Minibinder design review: adenylate kinase from Sophophora

The starting design was a helical minibinder of 66 residues, set against adenylate kinase from Sophophora. All structures and binding effects described here were computed, not measured.

Target sequence: MSTPIVWVIGAPCSGKGTQSEKIAQKYGFKHIDPIFLVDKEIDTHTPAGKKFQEMRLGGQEVPLAEMLPLIEKEVMGNRGGLQGLVIDGYPSNLQEAKVLEQRLGPPDMIISLDVQDDITSRRTSRAGSVGRVSVAEHRGSTQPILKNYARVTLQVNGEEEPDKIFDVIAEHMDGLVKNRKKIQIGR

Starting binder sequence: DDEDYRRARYLLATFRFYFRRHGDDDYYLRRFFNYNPSLFRRLLRRFRDDRDFRDLFDYLDRRFNR

Co-folded model of the target and the binder:
């Protein structure tokens, strides 16, 4: 598959969804939100959806490997018109990165949105007992991704205003899209 | 047993799942909340004696209602 693939990762509160949607709208990329695809499966009451619902009730995360068929179905549903994929919030660790790469192809860019731990901790603590997150755990699980994919990784300050963050992202995305057009013309 | 309690547990589990990954990002919170806001209010208010449901209700109310 020659469709460009962008991964957007970052700690909780880093603005992943906001930036993923901005990429999708500006460049005609498909915004892939795997958690939302799981929700849709649950809402349609399929056998897989029933399994996902029980896992969620039990405090278990749906493995990325089980989300991949949903992602592939979404891609197939838009095939004639896709300019690229932006995958939102995944992978969350190196194992998931390898699985995602194996099934969908290597990423052309990884956007890592960085925020300071104290900001994230303050903002998530406002949700009381339901808002517990571990920023350190998130960093521990995603650092191997940044190391292993350093060549295609753009680290961006997620604490800036969303439009300023997107200006940095767009600068690099413009280059990615421009290079793909050159390749297609030269064929 | 109580269908409303099972629905409320599902809402709580779903919110925790979203929040663990995304935190307070408006994109995800608005998608989660807009799914069925009247159901959210009814169920979370009904079970507010439980700390988790009360905290979720108060958080969503502060964020999106007032």
């Amino acid at each position: 598959m020659s469709t460009p693939i962008v991964w957007v990762i970052g700690a909780p509160c880093s603005g992943k969804g906001t930036q993923s949607e901005k990429i999708a709208q500006k460049y005609g990329f498909k915004h892939i939100d795997p958690i939302f695809l799981v929700d849709k499966e649950i809402d349609t009451h399929t056998p897989a959806g029933k399994k996902f619902q029980e896992m969620r009730l039990g405090g278990q995360e749906v493995p990325l490997a089980e989300m991949l068929p949903l992602i592939e179905k979404e891609v197939m549903g838009n095939r004639g018109g896709l300019q690229g994929l932006v995958i939102d919030g995944y992978p969350s660790n190196l194992q998931e990165a390898k699985v995602l790469e194996q099934r969908l192809g290597p990423p052309d860019m990884i956007i890592s949105l960085d925020v300071q731990d104290d900001i994230t901790s303050r903002r998530t603590s406002r949700a009381g007992s339901v808002g517990r997150v571990s920023v350190a755990e998130h960093r521990g699980s995603t650092q191997p991704i940044l190391k292993n994919y350093a060549r295609v990784t753009l680290q961006v300050n997620g604490e800036e205003e969303p439009d300023k963050i997107f200006d940095v992202i767009a600068e690099h995305m413009d280059g990615l899209v421009k290079n793909r057009k050159k390749i297609q013309i030269g064929r | 047993d109580d269908e409303d309690y099972r629905r409320a547990r599902y809402l709580l589990a779903t919110f925790r799942f979203y929040f663990r990954r995304h935190g307070d990002d408006d994109y995800y919170l608005r998608r989660f909340f807009n799914y069925n806001p009247s159901l959210f209010r009814r169920l979370l208010r009904r079970f507010r004696d439980d700390r988790d449901f009360r905290d979720l209700f108060d958080y969503l109310d502060r964020r999106f209602n007032r």

The binder's first helix lay across the target's I35, D39, R56 and L57 and also reached V130. The following loop ran past target C13 to T18, and the second helix met target E21, H31, D33, F36 and D88. The fourth helix added contacts around target R126 to V130. Each design below was made from the template, meaning the best design up to that point, and compared with it. All mutations were in the binder.

Design 1. Applied to the starting design, R6Y/Y10L/H22F was predicted to favor binding. In the first helix, R6 had only grazed target L57, whereas Y6 packed against target Q53 and L57 and hydrogen-bonded to Q53. One turn along, L10 kept the contacts Y10 had made with those residues but no longer reached target I42. In the loop, F22 preserved the backbone hydrogen bond to target C13 and the packing on I35, and added packing on K16. Better nonpolar coverage of L57 and K16 may have helped, although no mutation could be credited individually. All three were carried forward as the new template.

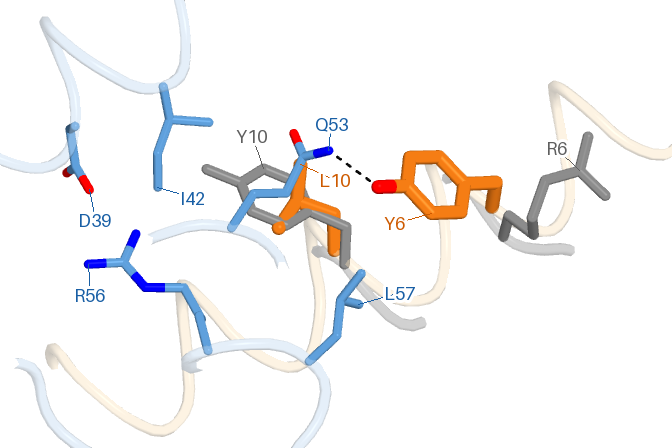
R6Y and Y10L near target Q53, R56 and L57, with old side chains in gray, new ones in orange and target residues in blue. Each close-up shows one of several predicted models, with close polar atoms joined by dashes; the text follows the consensus of the predictions, so the two can differ.

Design 2. After D25R, predicted affinity for the target was greatly reduced. In the loop, D25 had packed on target G15 and hydrogen-bonded to the backbone of K16, G17 and T18, as well as to the T18 side chain. A run of backbone amides like this suits a small, negatively charged acceptor. R25 lost those bonds and brought a positive charge close to target R123 and R126, so lost hydrogen bonding and repulsion probably both contributed. The template kept D25.

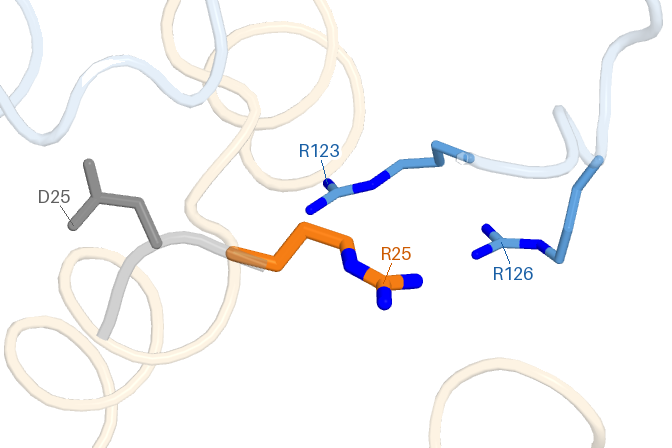
D25R with target R123 and R126, showing the old binder laid onto the new pose.

Design 3. Y18K/R21Y/Y59D was modeled next and appeared to impair binding. In the first helix, Y18 had packed on target I35 and D39 and hydrogen-bonded to D39, while K18 made only a salt bridge to D39. R21 had formed a salt bridge with target E61, bonded to the backbone of K16 and G89, and packed on Y90. Y21 instead hydrogen-bonded to E61 and lay against E61 and V133. In the fourth helix, D59 exchanged the tyrosine's packing on target R126 and A127 for a hydrogen bond to S125. The new contacts apparently did not repay the lost packing and backbone bonds, but the cost could not be divided among the mutations. None was kept.

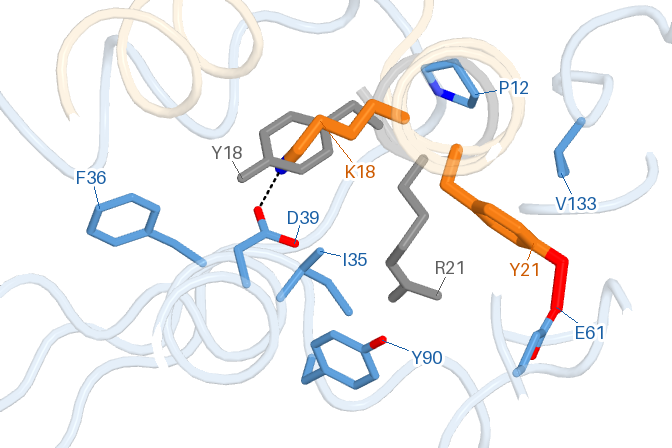
Y18K and R21Y among target I35, D39, E61, Y90 and V133.

Design 4. D52E was expected to leave binding about as it was. D52, in the loop before the fourth helix, had hydrogen-bonded to target S129 and packed on V130. The longer E52 found no lasting contact, and the hydrogen bonds of binder D25 also rearranged. That the contacts at position 52 could go at so little cost suggested they were peripheral. The template was unchanged.

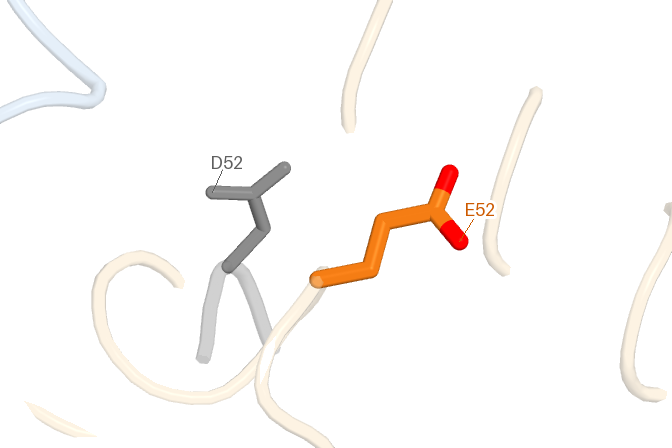
D52E, with the old binder laid onto the new pose and no target residue close enough to be drawn.

Design 5. With F15T in place, the target was predicted to be engaged better than by the template. F15, in the first helix, had packed on target V130, while the smaller T15 made no stable contact. Binder F19 moved from target T124 and G131 onto V130, R20 came to rest on G131 while losing a salt bridge to E137, and Y6 gained a hydrogen bond to E54. Removing the bulky ring may have let this target loop settle differently, though the contacts did not clearly explain the gain. F15T joined the template.

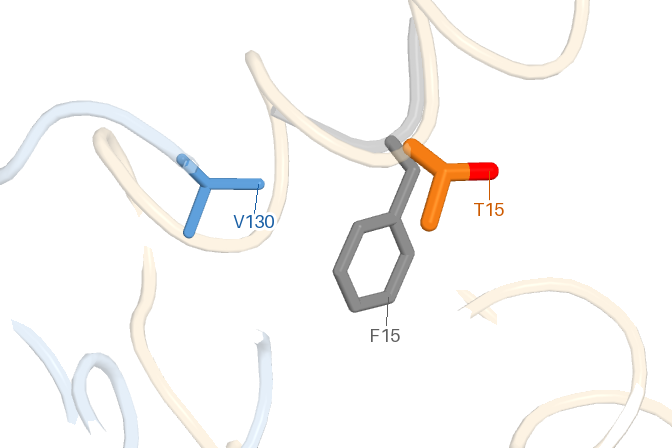
F15T beside target V130.

Design 6. With R31V, the modeled association with the target seemed to deteriorate sharply. R31, in the second helix, had formed a salt bridge with target D33 and packed on F36. V31 still touched F36 but had no charge to offer D33. Leaving that carboxylate without its partner was a likely cause, and valine's poor fit to helices may have added to it. The mutation was dropped.

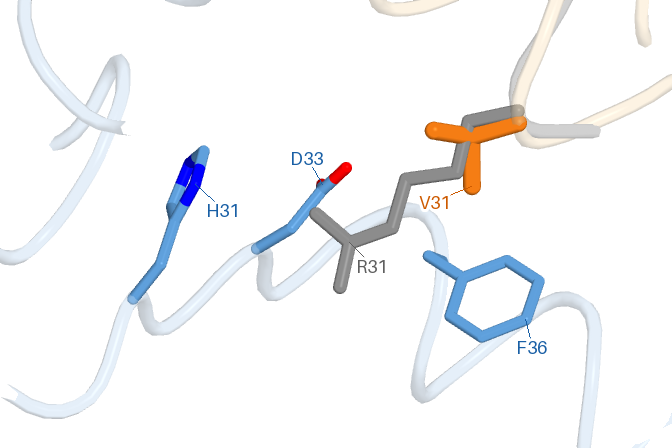
R31V with target H31, D33 and F36.

Design 7. Applied to the same template, R31I strongly disfavored binding in the prediction. Like valine, isoleucine retained the packing on target F36 and lost the salt bridge to D33. Binder F17 also came away from target I35. The larger nonpolar side chain offered no rescue, which pointed to the missing charge, although both replacements were also beta-branched. R31 stayed in the template.

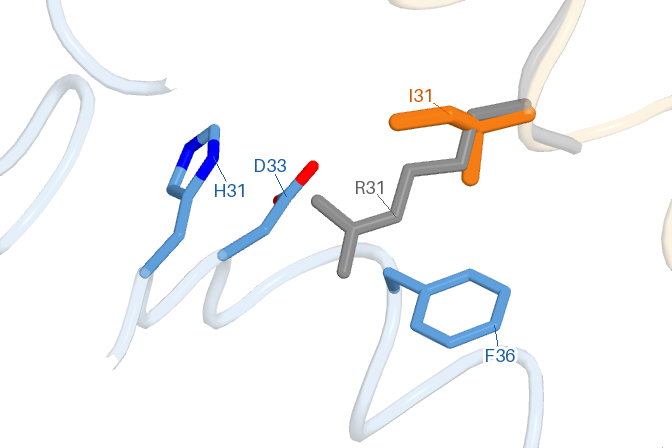
R31I with target H31, D33 and F36.

Design 8. Computed affinity after Y27L was much reduced. Y27, in the second helix, had packed against target G17, E21 and H31 and hydrogen-bonded to H31. L27 kept the contacts with G17 and E21 but lost the histidine entirely. The site therefore seemed to need the reach of the ring, its hydroxyl, or both. The template retained Y27.

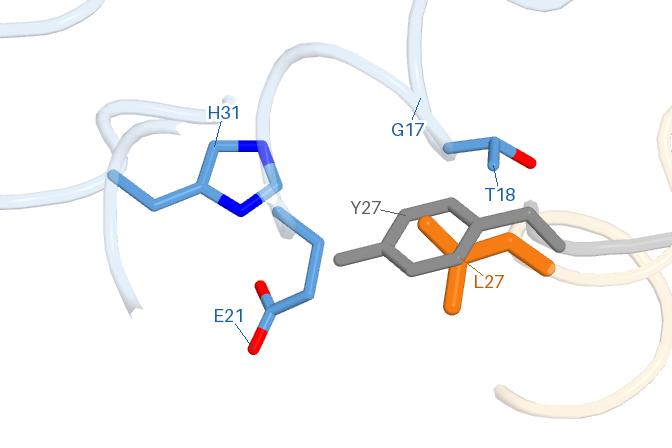
Y27L among target G17, T18, E21 and H31.

Design 9. T14S appeared to leave modeled binding essentially unaffected. Threonine and serine at this position in the first helix both hydrogen-bonded to target R56, and nothing changed elsewhere. The hydroxyl they share was evidently enough for that contact, with the methyl group adding little. T14 was left in place.

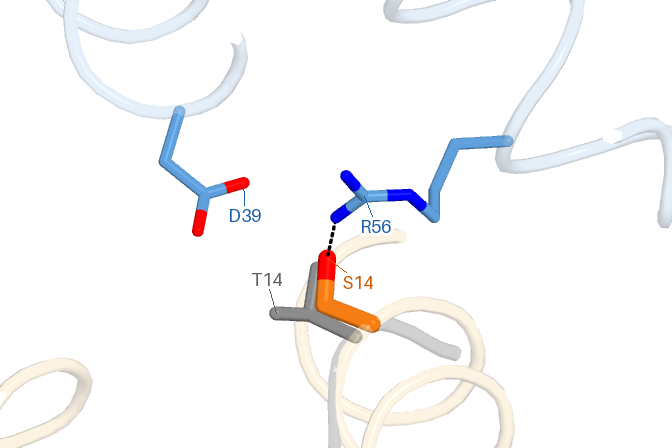
T14S near target D39 and R56.

Design 10. R31K was expected to improve binding. Lysine kept both the salt bridge to target D33 and the packing on F36. Set beside the valine and isoleucine results, this supported a need for a positive charge on a long, flexible side chain. The contacts did not show why lysine should outdo arginine. K31 was carried into the template.

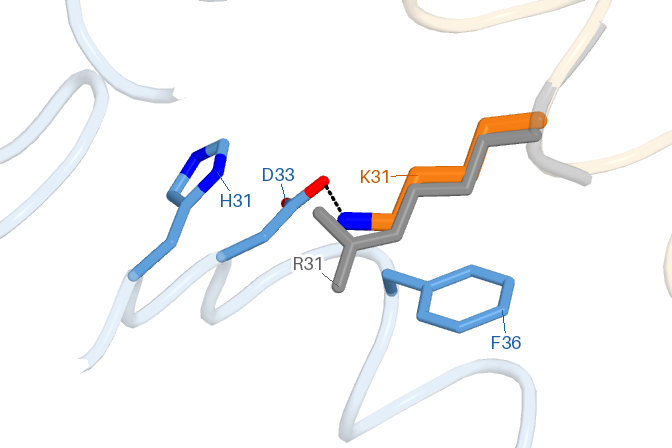
R31K with target H31, D33 and F36.

Design 11. With L10K in place, predicted engagement of the target was far worse than the template's. L10 had packed against target Q53, R56 and L57. The lysine design yielded no reliable binding pose, so its contacts could not be read. Tyrosine and leucine had both been accommodated here, and a positive charge plausibly suited neither the nonpolar L57 nor the like-charged R56. L10 was kept.

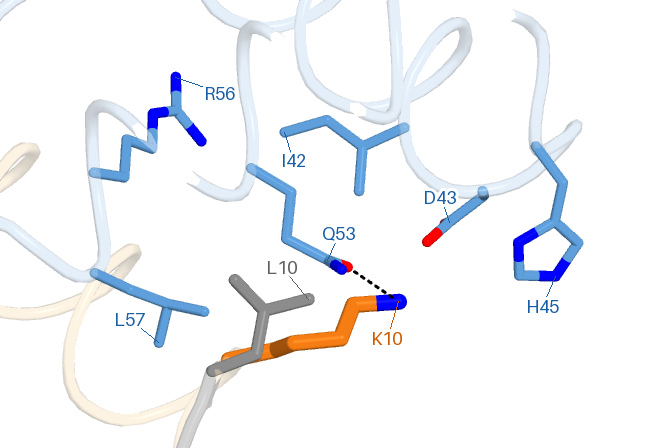
L10K near target I42, Q53, R56 and L57.

Design 12. With F17Y/Y18N/Y35F, the computed association seemed to weaken. Y17 packed on target I35, R56 and E61 just as F17 had, and in the second helix F35 matched the packing of Y35 on target F36, K40 and D43. N18 kept a hydrogen bond to target D39 but lost the ring's packing on I35 and D39. That made position 18 the likeliest source of the decline, in line with design 3, although neither design tested it alone. The set was discarded.

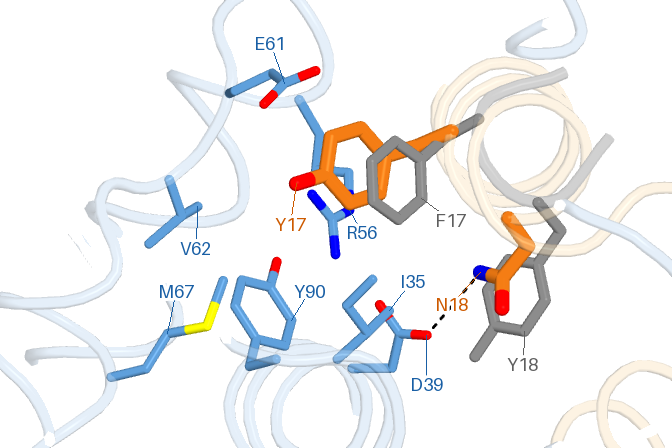
F17Y and Y18N among target I35, D39, R56 and E61.

Design 13. Applied to the template, R20D/G23F/D25Q was predicted to disfavor binding heavily. R20, near the end of the first helix, had formed a salt bridge with target E61 and packed on G131 and V133. In the loop, G23 lay only loosely against target P12 and C13, and D25 by this stage only brushed C13 and G15. The new design could not be placed on the target with any confidence. Reversing the charge near E61, crowding a glycine turn and removing the charge at position 25 were all possible causes. None of the mutations went forward.

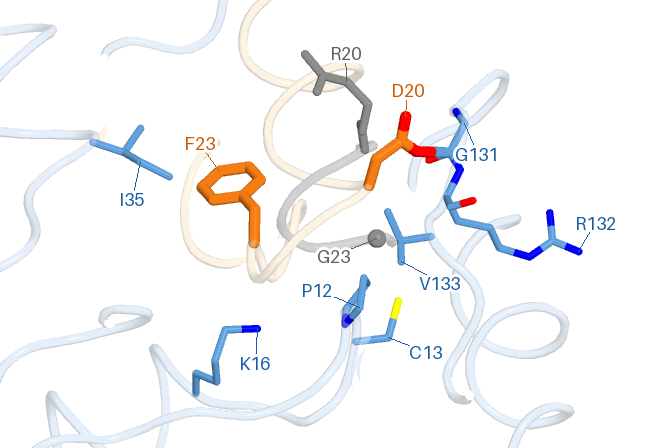
R20D and G23F near target P12, C13, G131 and V133.

Design 14. Predicted affinity after Y35L was improved. Y35 had packed on target F36, K40 and D43. L35 held those contacts and added target D39, while binder Y28 lost its packing on D33. Leucine favors helices and may have fitted more closely against F36 and the nonpolar stems of the charged residues around it. An aromatic ring was apparently unnecessary here, and Y35L entered the template.

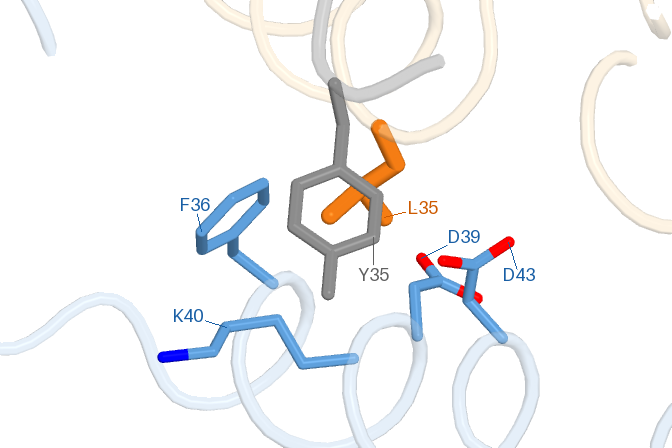
Y35L against target F36, D39, K40 and D43.

Design 15. N36F appeared in the model to impair binding severely. Asparagine and phenylalanine, in the loop after the second helix, each made only glancing contact with target D43. Elsewhere, binder Y6 lost its hydrogen bond to target E54 and R20 gained a salt bridge to E137. These changes did not explain so large a drop. Asparagine often stabilizes helix ends, so the cause may have lain in the binder's own fold. N36 was retained.

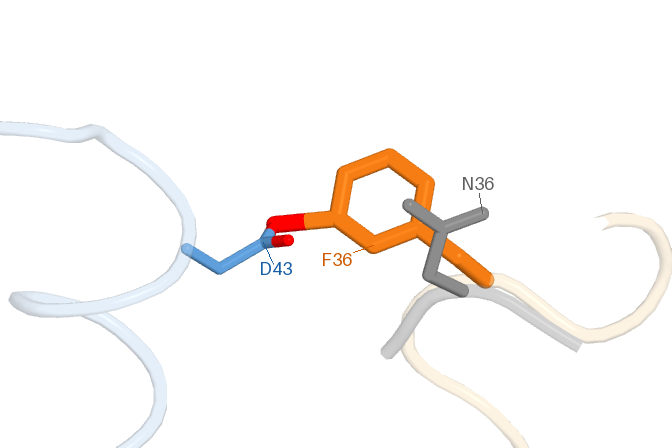
N36F beside target D43.

The best design overall was design 14, carrying R6Y/Y10L/F15T/H22F/R31K/Y35L. It was predicted to bind far better than the starting design, and its interface was modeled with confidence.

Final binder sequence: DDEDYYRARLLLATTRFYFRRFGDDDYYLRKFFNLNPSLFRRLLRRFRDDRDFRDLFDYLDRRFNR

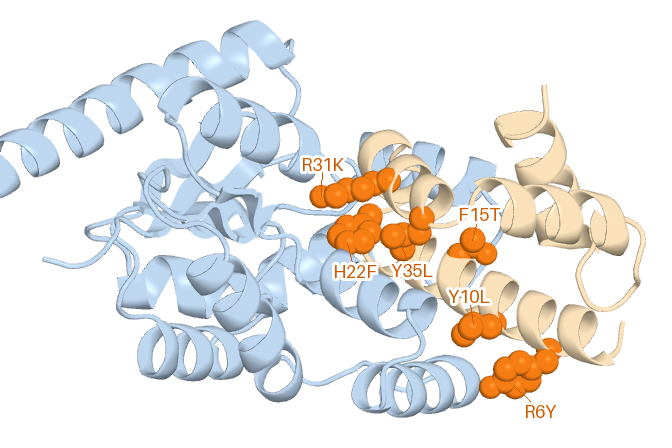
The whole final complex, with the target in pale blue, the binder in pale orange and the side chains that differ from the start as orange spheres.

The predictions favored an interface carried by the binder's first two helices and the loop between them. The clearest preferences were in the second helix: a positive side chain at position 31, preferably lysine, for target D33; tyrosine at 27 for target H31; and leucine at 35 for the surface around target F36. Binder Y28 also bonded to target D88, but was never varied.

In the first helix and loop, the favored design placed Y6 and L10 over target Q53 and L57, and F17, Y18 and F22 around target I35. Support for most of these came from combined mutations. Threonine was preferred to phenylalanine at binder position 15, either small hydroxyl side chain served at 14, and the acid at 52 could be lengthened at little predicted cost.

The predictions argued against a positive charge at binder position 10 or 25, valine or isoleucine at 31, leucine at 27 and phenylalanine at 36. With less certainty, they also argued against giving up the ring at 18 or disturbing R20, R21 and G23.